# A nanobody against a bacterial Zn-ribbon OB-fold protein

The target is a bacterial Zn-ribbon domain-containing OB-fold protein, or possibly one domain of it: MGSQFLIGLRDKKKIMGMRCPTCNRVYVPARSACKDCFGQLSEWVEVSDKGTLLTYTICNQPNRVQPTALPIVYGIIQLDGADTGFVHMLGEVEPEQLRIGMRVQAVFKEKRDASILDIKYFKPLA

The starting nanobody is: QVQLVESGGGLVQAGGSLRLSCAASGSISDLQFLGWYRQAPGKQRELVAAILLGFGIIYADSVKGRFTLSRDNAKNTVYLQMNSLKPEDTAVYYCNVLEDLFYWGQGTQVTVSS

Computed backbone of the complex, before any changes:
């Protein structure tokens, strides 16, 4: 995961991807090489902090290393402007309300340290 | 284009074990997500287990303690060890990586008889 991606989360509350100039795919999180043509990626683009929930899993088992309130919901989200899935926790949603295809939006922490957890979770978009 | 080939499915009695393999055509060592999904007839495709950058390995509640995800970066292969299998585990199992959201292989059928 590129350092400019994490700095964008910390400093700007923005989600950055990288575009392949040959294939035009936008990768989020950022990566240095295209999966399809293997060319070096150097173009940064901003993607939306809103997206569509592609799938999810509900975890009712505690993570003894990372204390987190149960249940923990992990989703795969396609952010608007991206051609890849983005994995993160979901929040402000009950498990019974989850639907594949629902719209979601990132919630950023106030105090950020250039980590993927600078995004607290994705919540349903009202 | 990443190519993923699932294998290792079959027919097994309840309580038995299977090991699924997902062979990738390229390096898997720096991927954000390496995971297994399953789809039973008439049900939505669900995430079973995944290695996630920044979150470690996660398991769906229905398989935790019975299934183990692992990878071999030298062979570009992800494994799903399935123990204590139940009829409810019957499904087609797919592997995927999060760099091609619309790219599903043929899957591998797992059938667990009582």
């Amino acid at each position: 995961m590129g350092s400019q991606f994490l700095i964008g989360l910390r400093d700007k509350k923005k989600i950055m991807g990288m575009r392949c100039p040959t294939c035009n795919r936008v990768y989020v999180p950022a990566r240095s090489a295209c999966k399809d043509c293997f060319g070096q990626l150097s173009e940064w683009v901003e993607v939306s902090d809103k997206g569509t929930l592609l799938t999810y899993t509900i975890c009712n088992q505690p993570n003894r290393v990372q204390p987190t309130a149960l249940p923990i919901v992990y989703g795969i989200i396609q952010l608007d402007g991206a051609d890849t899935g983005f994995v993160h926790m979901l929040g402000e949603v009950e498990p019974e309300q989850l639907r594949i295809g629902m719209r979601v939006q990132a919630v950023f922490k106030e105090k950020r340290d250039a980590s993927i957890l600078d995004i607290k979770y994705f919540k349903p978009l009202a | 284009q990443v190519q993923l080939v699932e294998s290792g499915g079959g027919l097994v009695q309840a309580g038995g074990s299977l090991r699924l393999s997902c062979a990738a055509s390229g390096s898997i060592s720096d991927l954000q997500f390496l995971g297994w999904y399953r789809q039973a007839p008439g049900k939505q495709r669900e995430l079973v287990a995944a290695i996630l950058l920044g979150f470690g390995i996660i398991y769906a509640d229905s398989v935790k303690g019975r299934f183990t995800l692992s990878r071999d970066n030298a062979k570009n292969t992800v494994y799903l060890q399935m123990n204590s299998l139940k009829p409810e585990d019957t499904a087609v199992y797919y592997c995927n990586v999060l760099e091609d959201l619309f790219y599903w292989g043929q899957g591998t059928q797992v059938t667990v008889s009582s």

The site combines a largely hydrophobic strand surface, including the target's Tyr74, Ile76, Val87 and Met89, with a charged patch around its Arg25, Arg31, Lys35 and Asp36. The nanobody meets it through all three CDR loops and some framework. Numbering is sequential along each chain and follows no antibody scheme.

All structures and effects here come from computational prediction and may not reflect real binding. Each variant is compared with its parent, the best design up to that point, and every mutation is in the nanobody.

## CDR3 and its partners in the other loops

The first variant mutates leucine 98 to glycine. Leu98 rests against the target's Ile76, Gly85 and Val87 and forms a backbone hydrogen bond with Gly85. As far as predicted binding goes, the mutation is detrimental. No reliable bound arrangement emerges, probably because glycine removes hydrophobic contact and makes the loop more flexible.

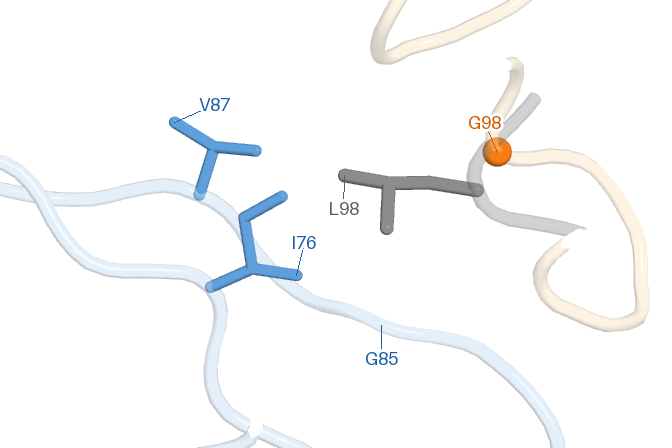
Leucine 98 to glycine near the target's Ile76, Gly85 and Val87, with the old side chain gray, the new residue orange and the target's residues blue. Throughout, dashed lines are the polar contacts of just the one model drawn; the discussion ignores those that don't recur across predictions.

Next come glutamine 32 to leucine, phenylalanine 55 to tyrosine and leucine 101 to glycine. On the target, Gln32 touches Pro29 and hydrogen-bonds to the Gly85 backbone, Phe55 contacts Tyr74, Met89 and Leu117, and Leu101 lies against Leu54, Gln78 and residues 83 to 85. This variant is predicted to lose affinity. Its placement is uncertain, and with all three loops altered, no single mutation can be blamed.

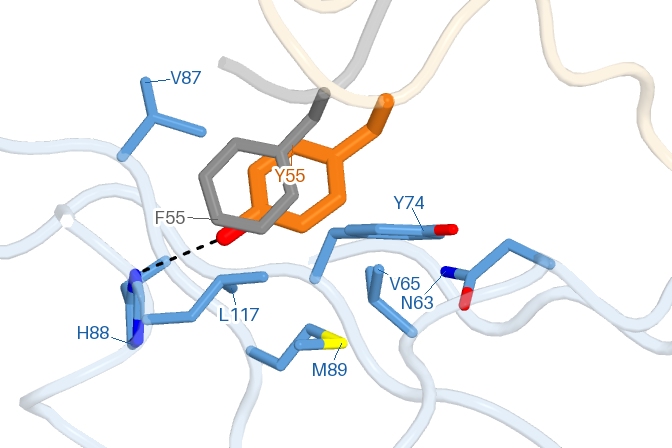
Phenylalanine 55 to tyrosine near the target's Tyr74, Met89 and Leu117.

Another variant combines aspartate 30 to serine, glutamate 99 to phenylalanine and phenylalanine 102 to lysine. Asp30 has no stable partner, Phe102 grazes the target's Gln78, and Glu99 forms a salt bridge with its Arg31 while contacting Arg25, Tyr27 and Lys35. Predicted binding moves downward, with no dependable complex. Losing an acid beside basic target residues is one plausible cause.

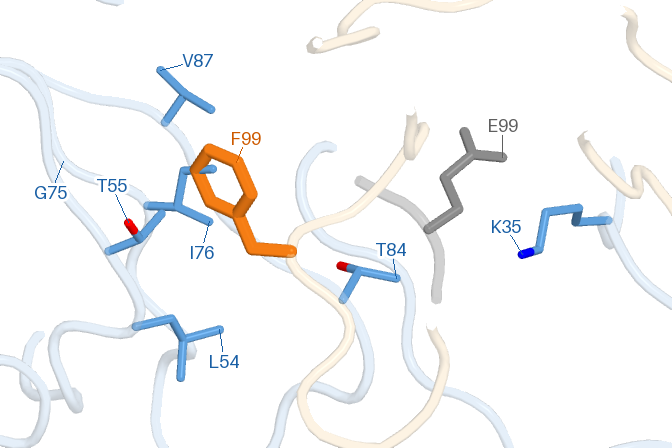
Glutamate 99 to phenylalanine, overlaid on the parent's pose, with the target's Lys35, Ile76 and Thr84.

The next mutations are leucine 31 to isoleucine, phenylalanine 33 to tyrosine and leucine 101 to arginine. Leu31 makes no lasting contact, Phe33 touches the target's Ile76 and Val87, and Leu101 sits by its Leu54. For predicted binding, the set is neutral, and the parent stays. The nanobody shifts: Tyr33 loses its contacts and Arg101 approaches the like-charged target Arg25, while the binder's Gln32 gains a hydrogen bond to the target's Val87 backbone. Gains and losses may cancel.

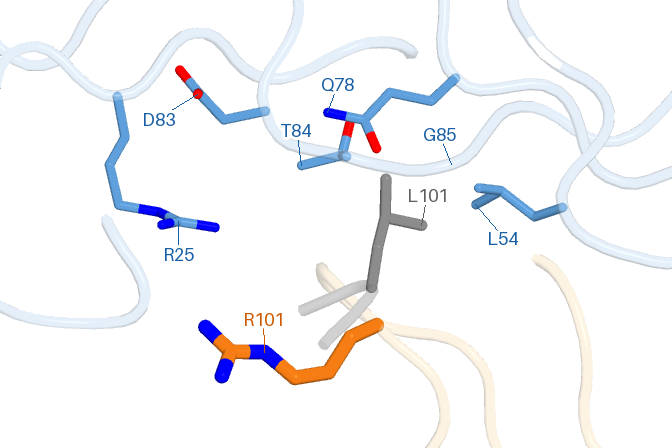
Leucine 101 to arginine among the target's Arg25, Leu54, Gln78 and Asp83.

Aspartate 30 to asparagine, glutamate 99 to glutamine and leucine 101 to aspartate follow. These replace an unengaged residue, the partner of the target's Arg31 and a contact with its Leu54. The modelled hold on the target loosens, and no convincing pose appears. Glutamine resembles glutamate but cannot form a salt bridge, which again suggests a role for charge at 99, though the accompanying mutations could also be responsible.

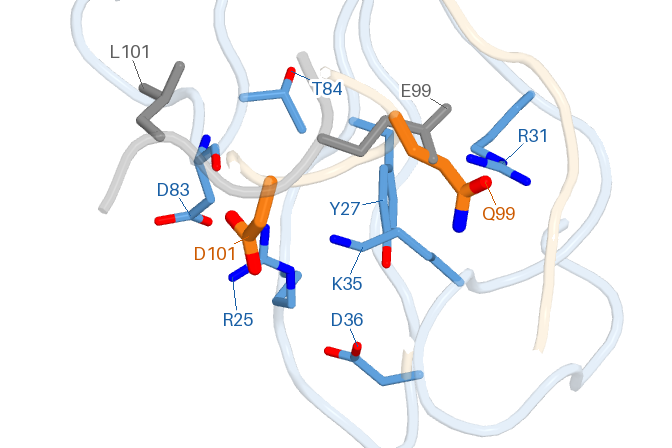
Glutamate 99 to glutamine and leucine 101 to aspartate, overlaid on the parent's pose, near the target's Arg25, Arg31, Lys35 and Asp83.

## The tip of CDR2

Here the only mutation is phenylalanine 55 to lysine, replacing the ring that meets the target's Tyr74, Met89 and Leu117. In terms of computed binding, it is detrimental. The nanobody finds no well-defined position. Burying a charged amine among hydrophobic groups is costly, and lysine probably cannot reproduce the ring's broad contact.

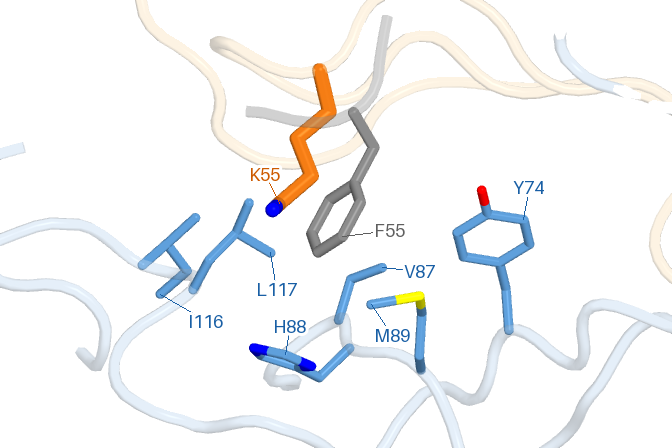
Phenylalanine 55 to lysine, overlaid on the parent's pose, near the target's Tyr74, Met89 and Leu117.

One position earlier, glycine 54 to tryptophan alters a residue with no consistent target contact. The variant is expected to gain affinity, and it becomes the parent. Trp54 reaches the target's Ile116, so the likely benefit is extra hydrophobic surface buried. The interface also adjusts: the binder's Gln32 engages the target's Val87 and its Leu52 meets Tyr74, while its Phe33 and Tyr37 lose contact with Ile76.

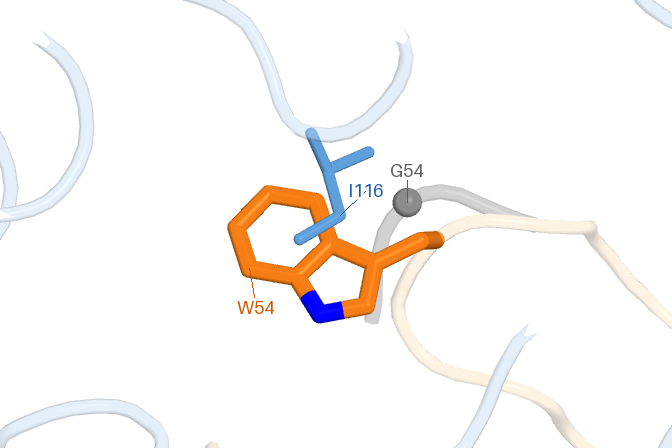
Glycine 54 to tryptophan beside the target's Ile116.

## Around the target's Ile76 and Val87

On the Trp54 parent, aspartate 30 to glycine removes a CDR1 side chain that has no regular partner. Predicted binding moves in neither direction, so the mutation is not kept. Gly30 makes no lasting contact either, consistent with a position outside the working interface.

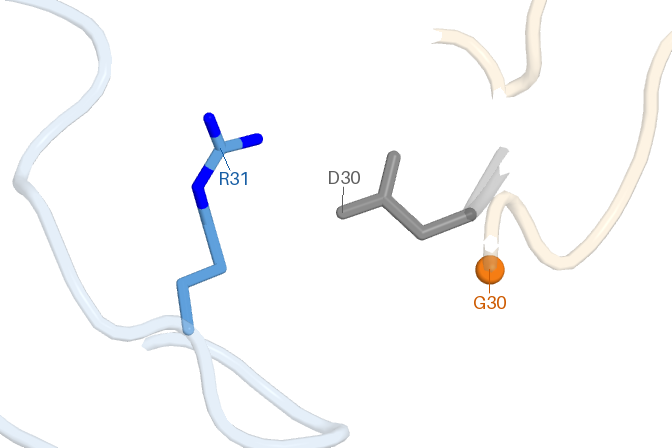
Aspartate 30 to glycine, with the target's Arg31.

The next variant carries phenylalanine 33 to threonine, tyrosine 59 to leucine and leucine 98 to tryptophan. Phe33 now only grazes the target's Val87, the Tyr59 backbone hydrogen-bonds to its Gln61, and Leu98 covers its Ile76, Gly85 and Val87. For expected binding, the combination is detrimental. All three replacements make only marginal contact. Tryptophan may be too bulky to settle at 98, but this variant does not isolate it.

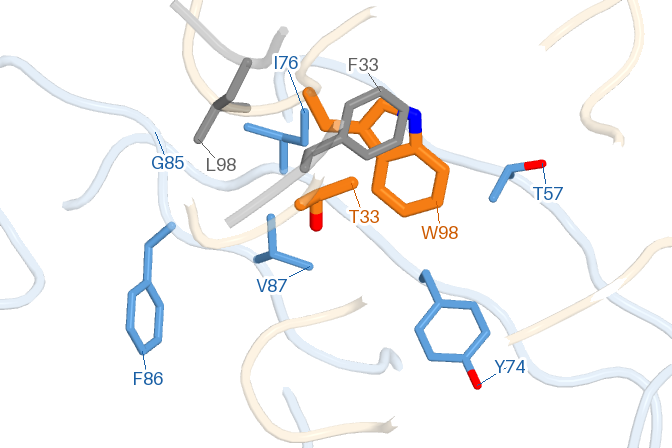
Leucine 98 to tryptophan and phenylalanine 33 to threonine near the target's Ile76, Gly85 and Val87.

Phenylalanine 55 to glycine removes a ring that, in this parent, contacts the target's Tyr74, Val87, His88 and Met89. The predicted hold is looser. Gly55 has no steady partner, and the nanobody moves. Its Leu53 and Trp54 find new contacts, but its Gln32 loses both hydrogen bonds to the target backbone. The ring therefore seems to help position the whole binder.

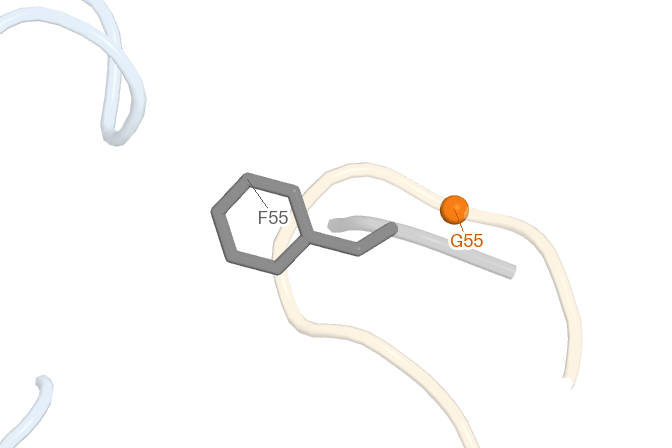
Phenylalanine 55 to glycine, with the parent overlaid on the new pose and no target residue near enough to draw.

Phenylalanine 55 to histidine comes with tyrosine 59 to leucine's smaller counterpart, tyrosine 59 to threonine, and with leucine 98 to arginine. The old residues contact the target around Tyr74, Gln61 and Ile76, respectively. As far as modelled binding goes, this set is strongly detrimental, and no credible complex forms. Making two hydrophobic contacts polar or charged at once is a likely reason, though their shares cannot be separated.

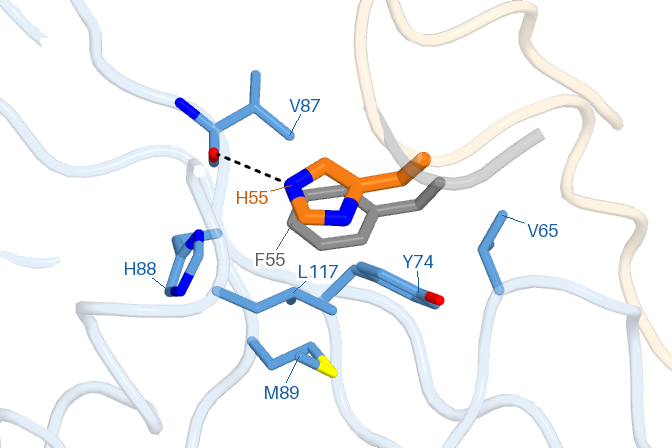
Phenylalanine 55 to histidine near the target's Tyr74, Val87, His88 and Met89.

Glutamine 32 to glycine removes a side chain that touches the target's Pro29 and Val87 and hydrogen-bonds to the backbone of Gly85 and Val87. The variant is predicted to keep roughly the parent's affinity and is not carried forward. Gly32 loses these interactions, but the binder's Phe33 returns to the target's Ile76 and Val87, and its Val2 reaches Lys35. Such compensation may explain why a well-connected residue can be dispensable.

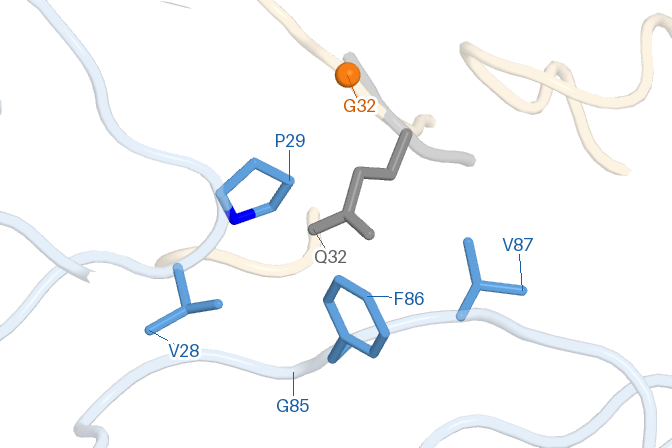
Glutamine 32 to glycine near the target's Pro29, Gly85 and Val87.

Leucine 98 to tyrosine changes the contact with the target's Ile76, Gly85 and Val87. Predicted binding moves upward, and Tyr98 joins Trp54 in the parent. It lies against Ile76 and Gly85 and hydrogen-bonds to the Gly85 backbone. The binder's Asp100 also gains a salt bridge with the target's Arg25, and its Phe102 meets Thr55 and Ile76. Tyrosine probably supplies both hydrophobic contact and a polar anchor, helping seat the rest of CDR3.

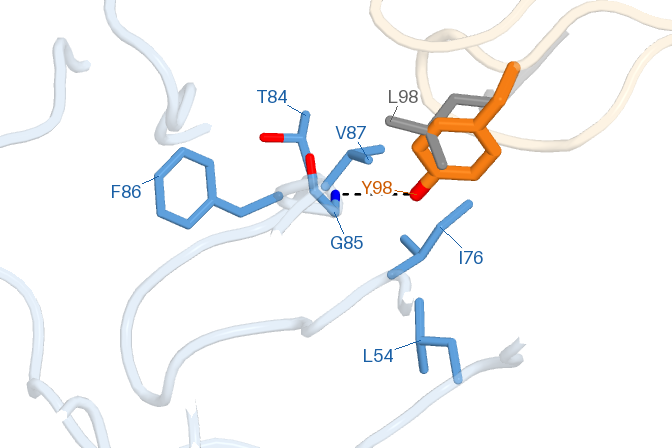
Leucine 98 to tyrosine near the target's Ile76, Gly85 and Val87.

## The charged patch and the surface by Tyr74

Leucine 101 to arginine is now tried alone, in a parent where Leu101 has no persistent target contact. For computed binding it is neutral, and the parent is unchanged. Arg101 forms a salt bridge with the target's Asp36 but also lies near its Arg25, so attraction and repulsion may offset each other.

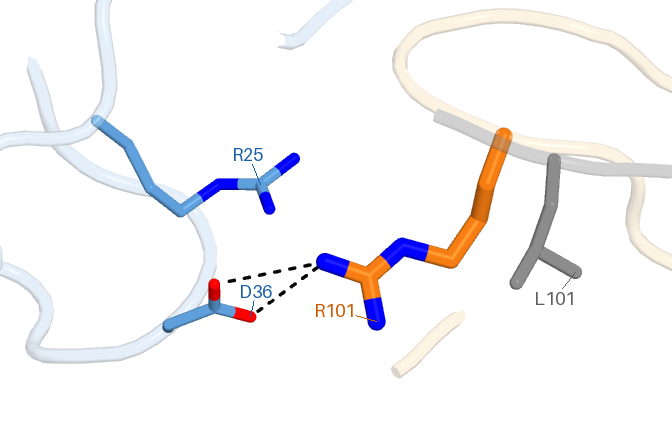
Leucine 101 to arginine with the target's Arg25 and Asp36.

Phenylalanine 55 to tyrosine adds a hydroxyl to the ring contacting the target's Tyr74, His88, Met89 and Leu117. The expected hold on the target is looser. Tyr55 keeps most of those contacts and hydrogen-bonds to His88, but the binder's framework residues Leu47 and Asp61 lose their interactions with the target's Thr57 and Asn60. Accommodating the hydroxyl may cost more than its hydrogen bond returns.

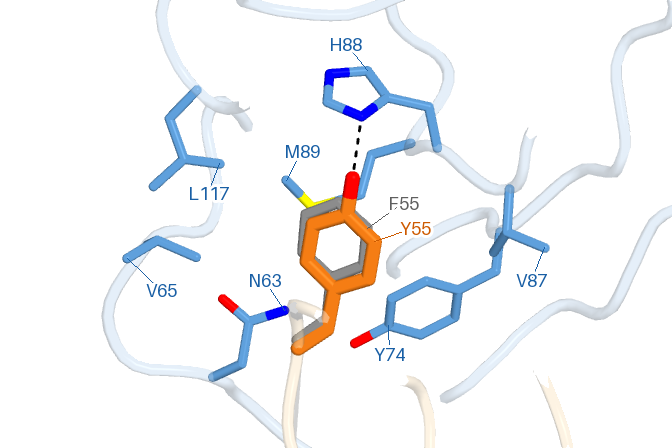
Phenylalanine 55 to tyrosine near the target's Tyr74, His88, Met89 and Leu117.

Within CDR3, glutamate 99 to aspartate is combined with leucine 101 to arginine and phenylalanine 102 to tyrosine. Glu99 forms salt bridges with the target's Arg31 and Lys35, Leu101 is unengaged, and Phe102 touches the target's Thr55 and Ile76. In terms of predicted binding, the combination is beneficial, and all three enter the parent. Asp99 keeps both salt bridges, Arg101 pairs with Asp36 while remaining near Arg25, and Tyr102 retains Ile76. The binder's Asp100 gains contact with the target's Tyr27. Since Arg101 alone is neutral, the gain probably involves the other mutations, but the contacts do not reveal which.

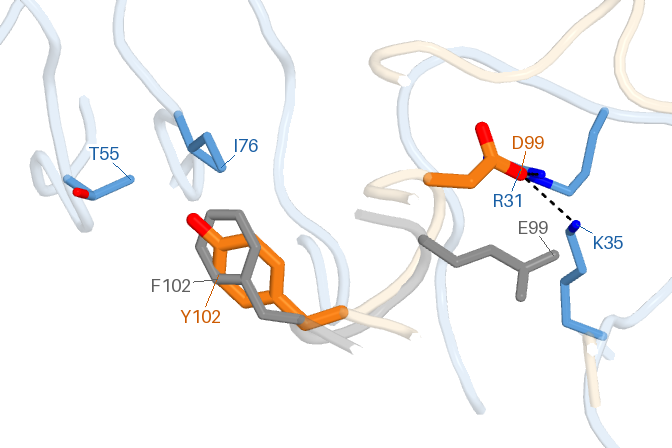
Glutamate 99 to aspartate and phenylalanine 102 to tyrosine with the target's Arg31, Lys35, Thr55 and Ile76.

Phenylalanine 55 to tyrosine is then joined by tyrosine 98 to serine and tyrosine 102 to alanine. Phe55 contacts the target's Tyr74, His88 and Met89, both tyrosines touch its Ile76, and Tyr98 also binds the Gly85 backbone. This variant is predicted to lose a great deal of affinity. Tyr55 again hydrogen-bonds to His88, but Ser98 only brushes Ile76 and Ala102 loses contact. Uncovering Ile76 probably adds to the penalty already seen for Tyr55.

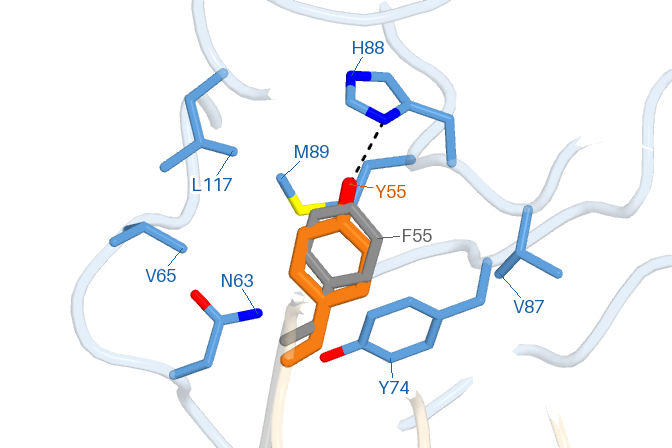
Phenylalanine 55 to tyrosine near the target's Val65, Tyr74, His88 and Met89.

Phenylalanine 55 to leucine puts a branched hydrophobic side chain where the ring meets the target's Tyr74, His88 and Met89. Predicted binding moves downward. Leu55 touches the same residues, so the contacts alone do not explain the loss. A larger, flat ring may simply fit this surface more closely.

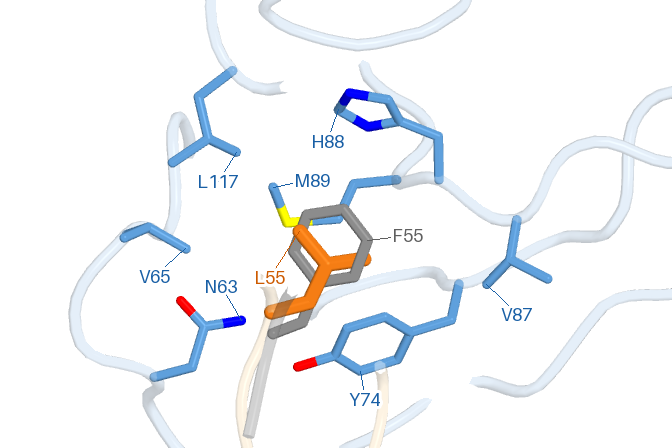
Phenylalanine 55 to leucine near the target's Tyr74, His88 and Met89.

## What the target wants

The best design carries Trp54, Tyr98, Asp99, Arg101 and Tyr102. It is predicted to bind far better than the starting nanobody, with a confidently modelled interface.

Its sequence is: QVQLVESGGGLVQAGGSLRLSCAASGSISDLQFLGWYRQAPGKQRELVAAILLWFGIIYADSVKGRFTLSRDNAKNTVYLQMNSLKPEDTAVYYCNVYDDRYYWGQGTQVTVSS

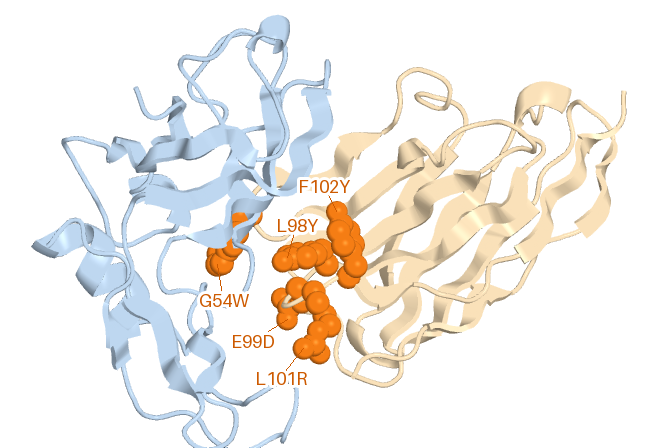
The whole final complex, with the target pale blue, the binder pale orange and the side chains that differ from the start as orange spheres.

The predictions favor aromatic side chains on the target's hydrophobic surface. In CDR2, that means tryptophan at 54 to reach the target's Ile116, and phenylalanine at 55 against its Tyr74, His88 and Met89. Position 55 appears especially selective, since lysine, glycine, tyrosine and leucine each lower predicted binding on their own. In CDR3, tyrosine at 98 covers the target's Ile76 and binds its Gly85 backbone, with a second ring at 102 alongside.

At the charged patch, the models favor keeping acids at binder positions 99 and 100, facing the target's Arg31, Lys35 and Arg25, though 100 is never varied. Arginine at 101 is tolerated, with no predicted benefit alone, and CDR1 positions 30 and 32 each accept glycine. The predictions argue against replacing Phe55 or putting a small side chain at 98 and, less firmly because the evidence comes from combined mutations, against tryptophan or arginine at 98 and against removing the negative charge at 99.